# Nanobody design against an SH3 domain-containing protein

The target is an SH3 domain-containing protein from Actinomycetota: MDPRGAAGGNHVLTCRIIHDHVASYPDAPVFSAGEELTVESRETVWEGWVWCVNREGRGAWVPEGFVTRRGGVCTALRDYDSSELNVRAGDVVEVHEEAAGWLWCRDREGRWGWIPAFCTERREA

The starting nanobody, numbered sequentially: QVKLEESGGGSVQAGGSLRLSCAASGHDIIYSVIGWFRQVPGKEREGVARILIVLERTWYADSVRDRFTISQDNAKNTVYLQMNSLKLEDTAIYYCTLFRNPHLSYDEEDLVWGQGTQVTVSS

Backbone model:
Amino acid sequence: MDPRGAAGGNHVLTCRIIHDHVASYPDAPVFSAGEELTVESRETVWEGWVWCVNREGRGAWVPEGFVTRRGGVCTALRDYDSSELNVRAGDVVEVHEEAAGWLWCRDREGRWGWIPAFCTERREA
Amino acid sequence: QVKLEESGGGSVQAGGSLRLSCAASGHDIIYSVIGWFRQVPGKEREGVARILIVLERTWYADSVRDRFTISQDNAKNTVYLQMNSLKLEDTAIYYCTLFRNPHLSYDEEDLVWGQGTQVTVSS
Repeated sequence: MDPRGAAGGNHVLTCRIIHDHVASYPDAPVFSAGEELTVESRETVWEGWVWCVNREGRGAWVPEGFVTRRGGVCTALRDYDSSELNVRAGDVVEVHEEAAGWLWCRDREGRWGWIPAFCTERREA
Repeated sequence: QVKLEESGGGSVQAGGSLRLSCAASGHDIIYSVIGWFRQVPGKEREGVARILIVLERTWYADSVRDRFTISQDNAKNTVYLQMNSLKLEDTAIYYCTLFRNPHLSYDEEDLVWGQGTQVTVSS
């Protein structure tokens, strides 16, 4: 579903930021497709996410659809970068992917990261 | 810079009710995840209830589900924990806790903690 109703051409889906988001760390965990991970039970208000920890002990919330569990082993089904994007209200970002209430975005300086959908004019996904 | 001020603790007989308050300053909590942990001396802290305020999504520990209710008053930058049908095992120090906004790469160790307020339930 490449062109999702974009009229008249080759438009990148964009979205205006309505609330600031400040990323936690610049060195967020990255998991590779096929990587074995440990799923740990953690409380959350976000449905559709699991807490996954790599062999180095670094953890991140991962969309449930990005991992599979088989006999106690959790495996990343795809590459996953948990990096978040710093944005301010009024910024415009490209929206490239949506997962369980978060948007994978690119800013005008070419930086990539997740932001909560509620920070954007789209609000809830 | 964000500060959490708890109130409403005290003593109550089993079966009674209390309402805890947590007022935040230095940060608008509408986009925060805020809630409560509790600790019995000599035991690990346990999560009690949380809310992502902007979406009004809540989580409750099984031990308090249907007895405790978390709510907010955004005009006062405050959340409340209404604790009904209190039991002896609810006796603990209750801590207000906050993530300034949700994040994908850290867990509860990044929480901002209040000073704690004692709740004592007696028979």

All structures and binding changes here are computed predictions, not measurements.

## Trial 1: V33L and L55W

Binder Val33 in CDR1 touches target Val45, and Leu55 in CDR2 rests against target Trp46 and Phe118. With V33L and L55W, predicted binding suffers badly. The variant has no reliable placement on the target. Both replacements are larger, so crowding is plausible. The starting design remains the current lead.

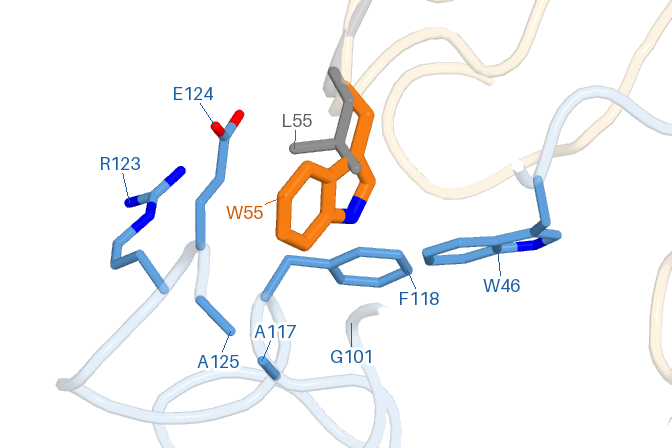
L55W laid onto the earlier pose near target Trp46 and Phe118, with the old side chain gray, the new one orange and target residues blue. Here and below, any dashes link polar atoms that lie close in one sampled model; the description keeps to bonds found in a majority of the models.

## Trial 2: L55Y and P102H

Binder Leu55 and CDR3's Pro102 both touch target Trp46 and Phe118, and the proline also reaches target Trp102. After L55Y and P102H, modelled binding moves downward.

Tyr55 keeps its neighbours and hydrogen-bonds to the target backbone at Phe118 and Arg123. His102 bonds to target His21 and Trp46 but leaves Trp102. The added bonds may not repay the loss of proline's fit and rigidity.

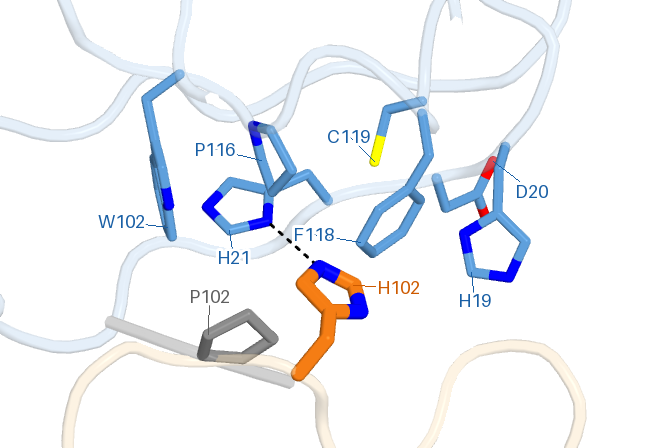
P102H near target His21, Trp102, Pro116 and Phe118.

## Trial 3: L52D and L104M

Binder Leu52 in CDR2 covers target Val45, Trp46 and Phe118, while Leu104 in CDR3 nestles among target Trp49, Trp61, Trp102 and Trp114. L52D and L104M would probably compromise binding severely. No dependable pose emerges. Burying aspartate against a nonpolar patch is a likely cost, though methionine may contribute.

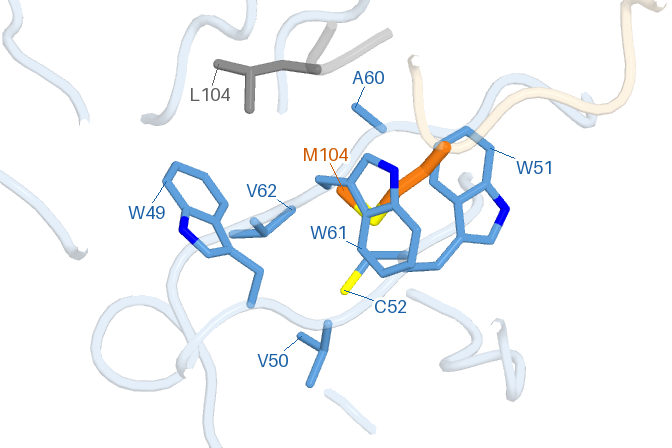
L104M laid onto the earlier pose near target Trp49 and Trp61.

## Trial 4: R57N and N101R

Binder Arg57 in CDR2 only grazes target Val45 and Trp46, and Asn101 in CDR3 hydrogen-bonds to target His21. The R57N, N101R variant is predicted to associate far more readily and becomes the current lead.

Asn57 sits against target Val45 and bonds to its backbone, while Arg101 touches target Val22. Binder Ser105 also gains a bond to target Trp61. The shorter residue at 57 may seat CDR2 better, but neither edit is isolated.

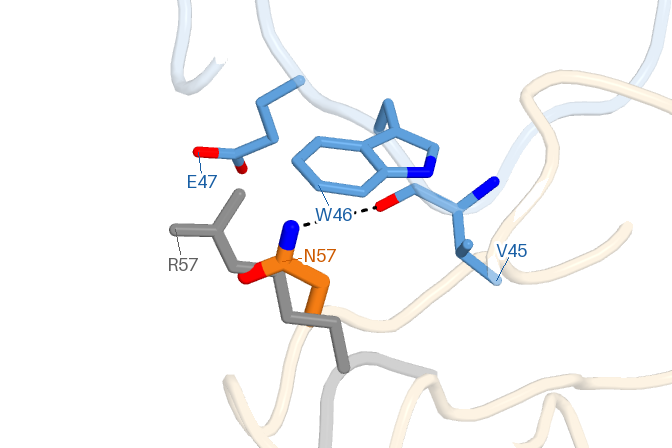
R57N beside target Val45, Trp46 and Glu47.

## Trial 5: I51G and N57Y

Binder Ile51 in CDR2 just brushes target Val45, whose backbone bonds to binder Asn57. With I51G and N57Y, predicted binding suffers greatly.

Tyr57 still touches target Val45 but lacks the bond, and binder Leu52 loses target Val45 and Trp46. Glycine may remove support beneath CDR2, or tyrosine may displace the loop.

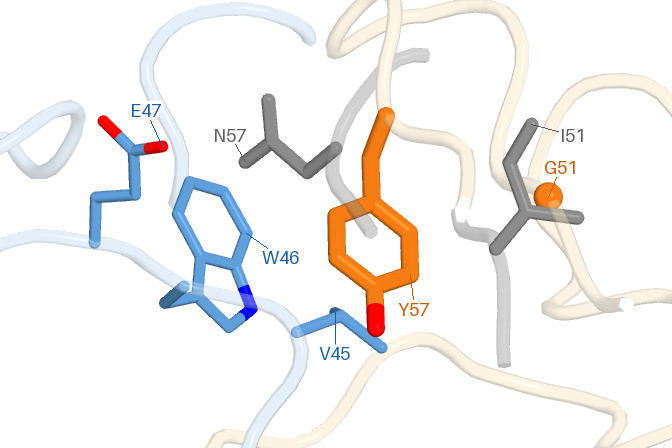
N57Y and I51G near target Val45, Trp46 and Glu47.

## Trial 6: F99L and H103G

In CDR3, binder Phe99 has no lasting target contact, and His103 hydrogen-bonds to target Ser24 and the Val22 backbone. After F99L and H103G, modelled binding moves upward, making this the current lead.

Leu99 also stays clear of the target. Gly103 bonds through its backbone to target Trp46, and binder Leu104 gains a backbone bond to target Ser24. Glycine's freedom may let the loop settle, although Leu99 could help indirectly.

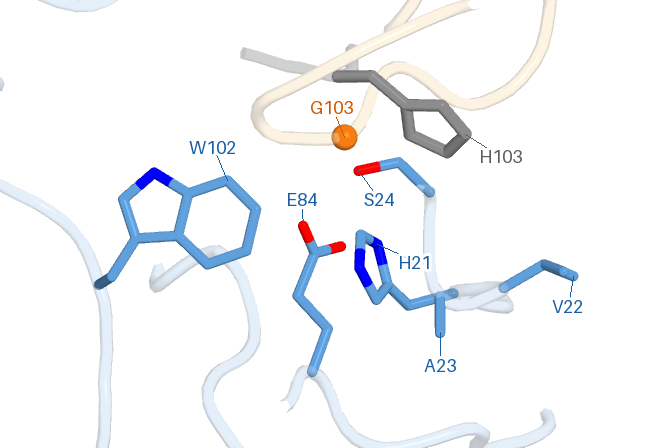
H103G near target Val22, Ser24 and Glu84.

## Trial 7: L104V and Y106H

Binder Leu104 sits among the target's tryptophans, its backbone bonded to target Ser24, Trp61 and Glu84. Tyr106 in CDR3 touches and hydrogen-bonds to target Glu43. L104V and Y106H would probably weaken binding sharply.

Val104 loses target Trp49 and trades those backbone bonds for a bond to target Thr44. His106 shifts to target Thr44 and Val45. Both side chains may be too short to hold the previous arrangement.

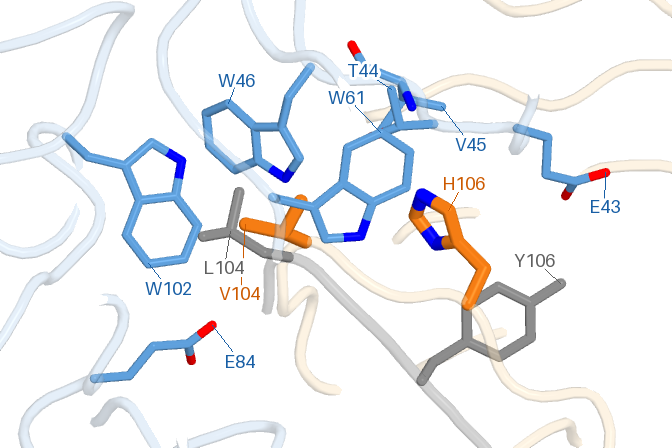
L104V and Y106H near target Glu43, Thr44, Trp46 and Trp61.

## Trial 8: R101Q and S105E

Binder Arg101 touches target Asp20. Ser105 in CDR3 meets target Tyr25 and bonds to Trp61 and, through its backbone, Ser24. The R101Q, S105E variant is predicted to associate more readily and becomes the current lead.

Gln101 only skims the target. Glu105 keeps target Ser24 and Tyr25, exchanging the Trp61 bond for a salt bridge to Arg42. Charge pairing may help, as may removing Arg101; this pair cannot separate the two.

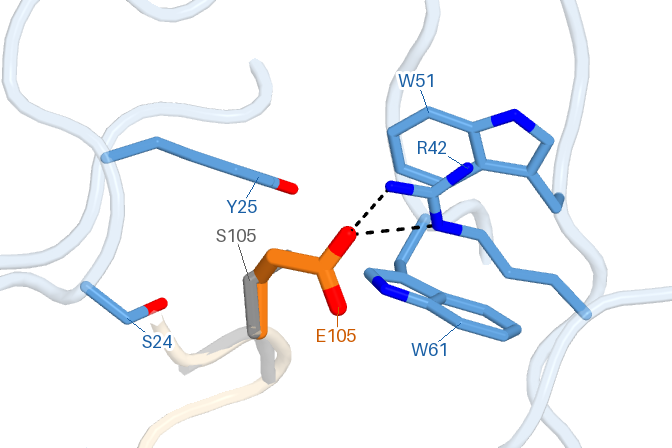
S105E near target Ser24, Tyr25, Arg42 and Trp61.

## Trial 9: R50K and L52V

Binder Arg50 in CDR2 forms a salt bridge with target Glu43, and Leu52 spans target Val45, Trp46 and Phe118. With R50K and L52V, predicted binding suffers heavily.

Lys50 preserves the bridge, but Val52 reaches only target Val45. Lost aromatic contact is the likelier cause, though lysine is not cleared.

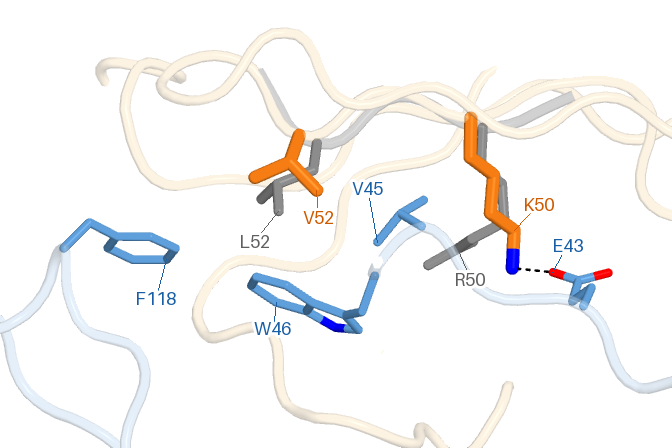
L52V and R50K near target Glu43, Val45, Trp46 and Phe118.

## Trial 10: L52I and Y106F

Binder Leu52 lies on the same nonpolar patch, and Tyr106 bonds to target Glu43. After L52I and Y106F, modelled binding moves downward.

Ile52, like valine, retains only target Val45, suggesting that branching near the backbone fits poorly. Phe106 lacks tyrosine's hydroxyl and holds no persistent contact. Even conservative swaps can remove the feature that matters.

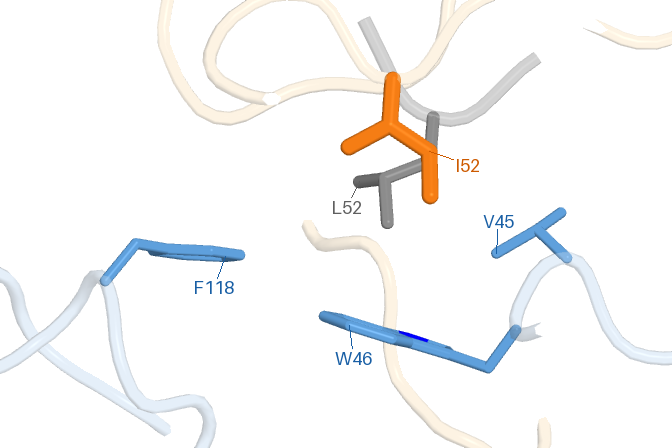
L52I near target Val45, Trp46 and Phe118.

## Trial 11: L52F and P102F

Binder Leu52 and Pro102 both touch target Trp46. L52F and P102F would probably compromise binding greatly.

Phe52 keeps leucine's partners, while Phe102 moves to target Phe118. Binder Tyr31, Asn57 and Trp59 all lose contacts, suggesting that the added bulk shifts the interface.

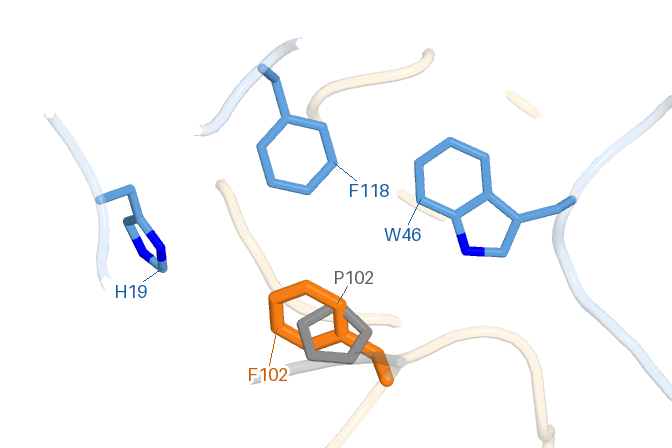
P102F near target His19, Trp46 and Phe118.

## Trial 12: L52K and Y106N

Binder Leu52 covers target Val45, Trp46 and Phe118, and Tyr106 holds target Glu43. The L52K, Y106N variant is predicted to associate far less readily.

Lys52 bonds to the target Val45 backbone and touches Trp46 but loses Phe118. Asn106 hardly reaches the target, and binder Arg50's salt bridge disappears. Charge on the nonpolar patch and a weaker hold on target Glu43 may both matter.

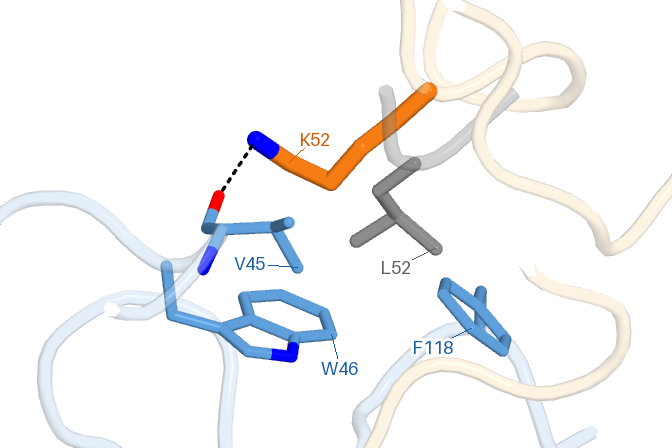
L52K near target Val45, Trp46 and Phe118.

## Trial 13: Y31E and L104K

Binder Tyr31 in CDR1 touches target Phe118 and hydrogen-bonds to His19, while Leu104 occupies the tryptophan pocket. With Y31E and L104K, predicted binding suffers severely.

Glu31 loses the hydrogen bond. Lys104 stays among the tryptophans and forms a salt bridge with target Glu84, but leucine's backbone bonds give way to a bond with target Thr44. The bridge probably cannot repay that shift and the burial of charge.

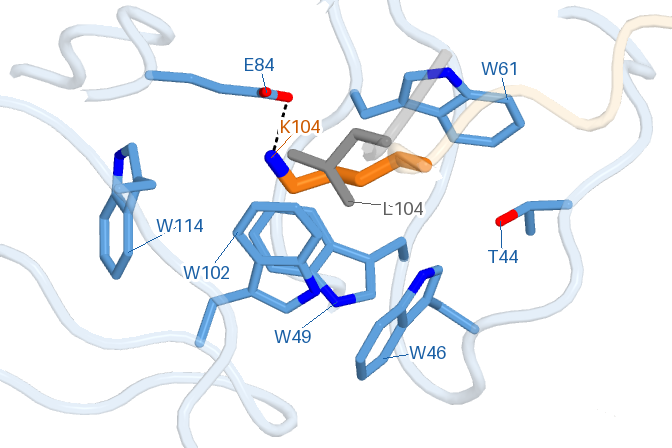
L104K near target Trp46, Trp49, Trp61, Glu84 and Trp102.

## Trial 14: L52E and L104D

Binder Leu52 and Leu104 both lie against target aromatic rings. After L52E and L104D, modelled binding moves steeply downward. The complex has no trustworthy pose. Carboxylates are costly to strip of water, and target Glu84 may also repel Asp104.

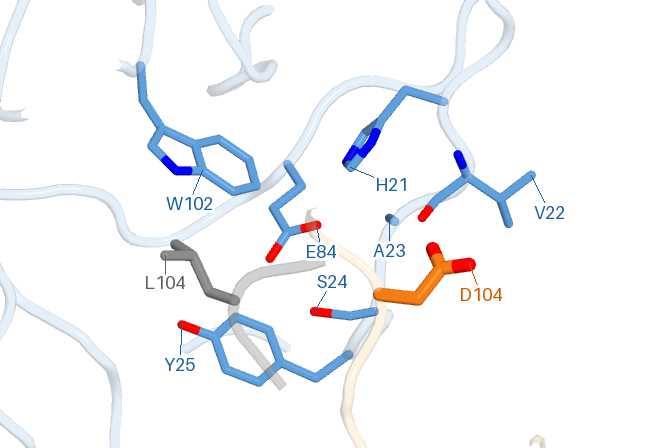
L104D laid onto the earlier pose near target Ser24, Glu84 and Trp102.

## Trial 15: Q101M and E105I

Binder Gln101 skims target Asp20, His21 and Val22, and Glu105 pairs with target Arg42. Q101M and E105I would probably leave binding about the same, so the current lead stays.

Met101 touches target Asp20 and Val22. Ile105 loses the salt bridge, keeps the backbone bond to target Ser24 and meets target Tyr25 and Trp51. Nonpolar contact may compensate, or the bridge may matter little.

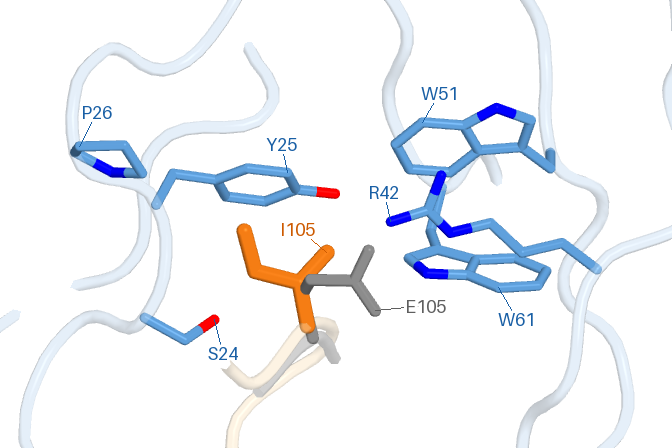
E105I near target Ser24, Tyr25, Arg42 and Trp51.

## Trial 16: N57T and E105G

Binder Asn57 bonds to the target Val45 backbone and touches Glu47, while Glu105 contacts target Ser24, Tyr25 and Arg42. The N57T, E105G variant is predicted to associate about as readily as the current lead, which is retained.

Thr57 preserves the bond and the target Glu47 contact. Gly105 keeps only its backbone bond to target Ser24. Unless the edits offset each other, the side chain at 105 seems dispensable.

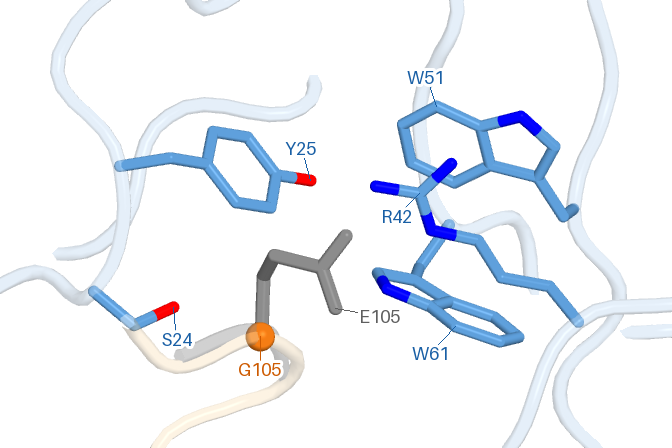
E105G near target Ser24, Tyr25 and Arg42.

## What the target wants from a binder

The best design comes from trial 8 and carries R57N, F99L, N101Q, H103G and S105E. It has a confidently modelled interface and is predicted to bind far better than the start.

Its sequence: QVKLEESGGGSVQAGGSLRLSCAASGHDIIYSVIGWFRQVPGKEREGVARILIVLENTWYADSVRDRFTISQDNAKNTVYLQMNSLKLEDTAIYYCTLLRQPGLEYDEEDLVWGQGTQVTVSS

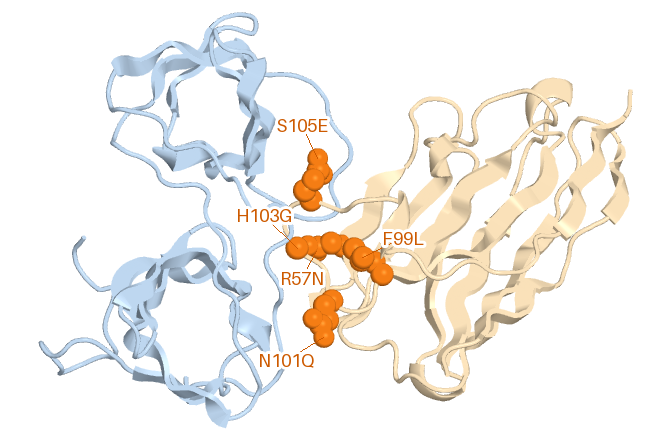
The whole final complex, with the target pale blue, the binder pale orange and side chains that differ from the start as orange spheres.

Every edit comes paired with another, so individual preferences are inferences. The predictions favor leucine at binder positions 52 and 104. Leu52, with Val54 and Leu55, covers the target's Val45, Trp46 and Phe118 patch. Leu104 fills the pocket of target Trp46, Trp49, Trp61 and Trp102. Every variant replacing either leucine fares worse in the model.

Around that core, the predictions favor binder Arg50 and Tyr106 against target Glu43, Tyr31 against target His19, and a small hydrogen-bonding residue, asparagine or threonine, at 57. Pro102 and Gly103 appear to suit CDR3's approach to target Trp46. Binder positions 101 and 105 look tolerant, with the backbone bond from 105 to target Ser24 persisting across different side chains.

The predictions disfavor charged or beta-branched residues at binder 52 and 104, aromatic bulk at 52, 55, 57 and 102, and loss of Tyr106. New hydrogen bonds or salt bridges do not appear to make up for a disturbed nonpolar fit.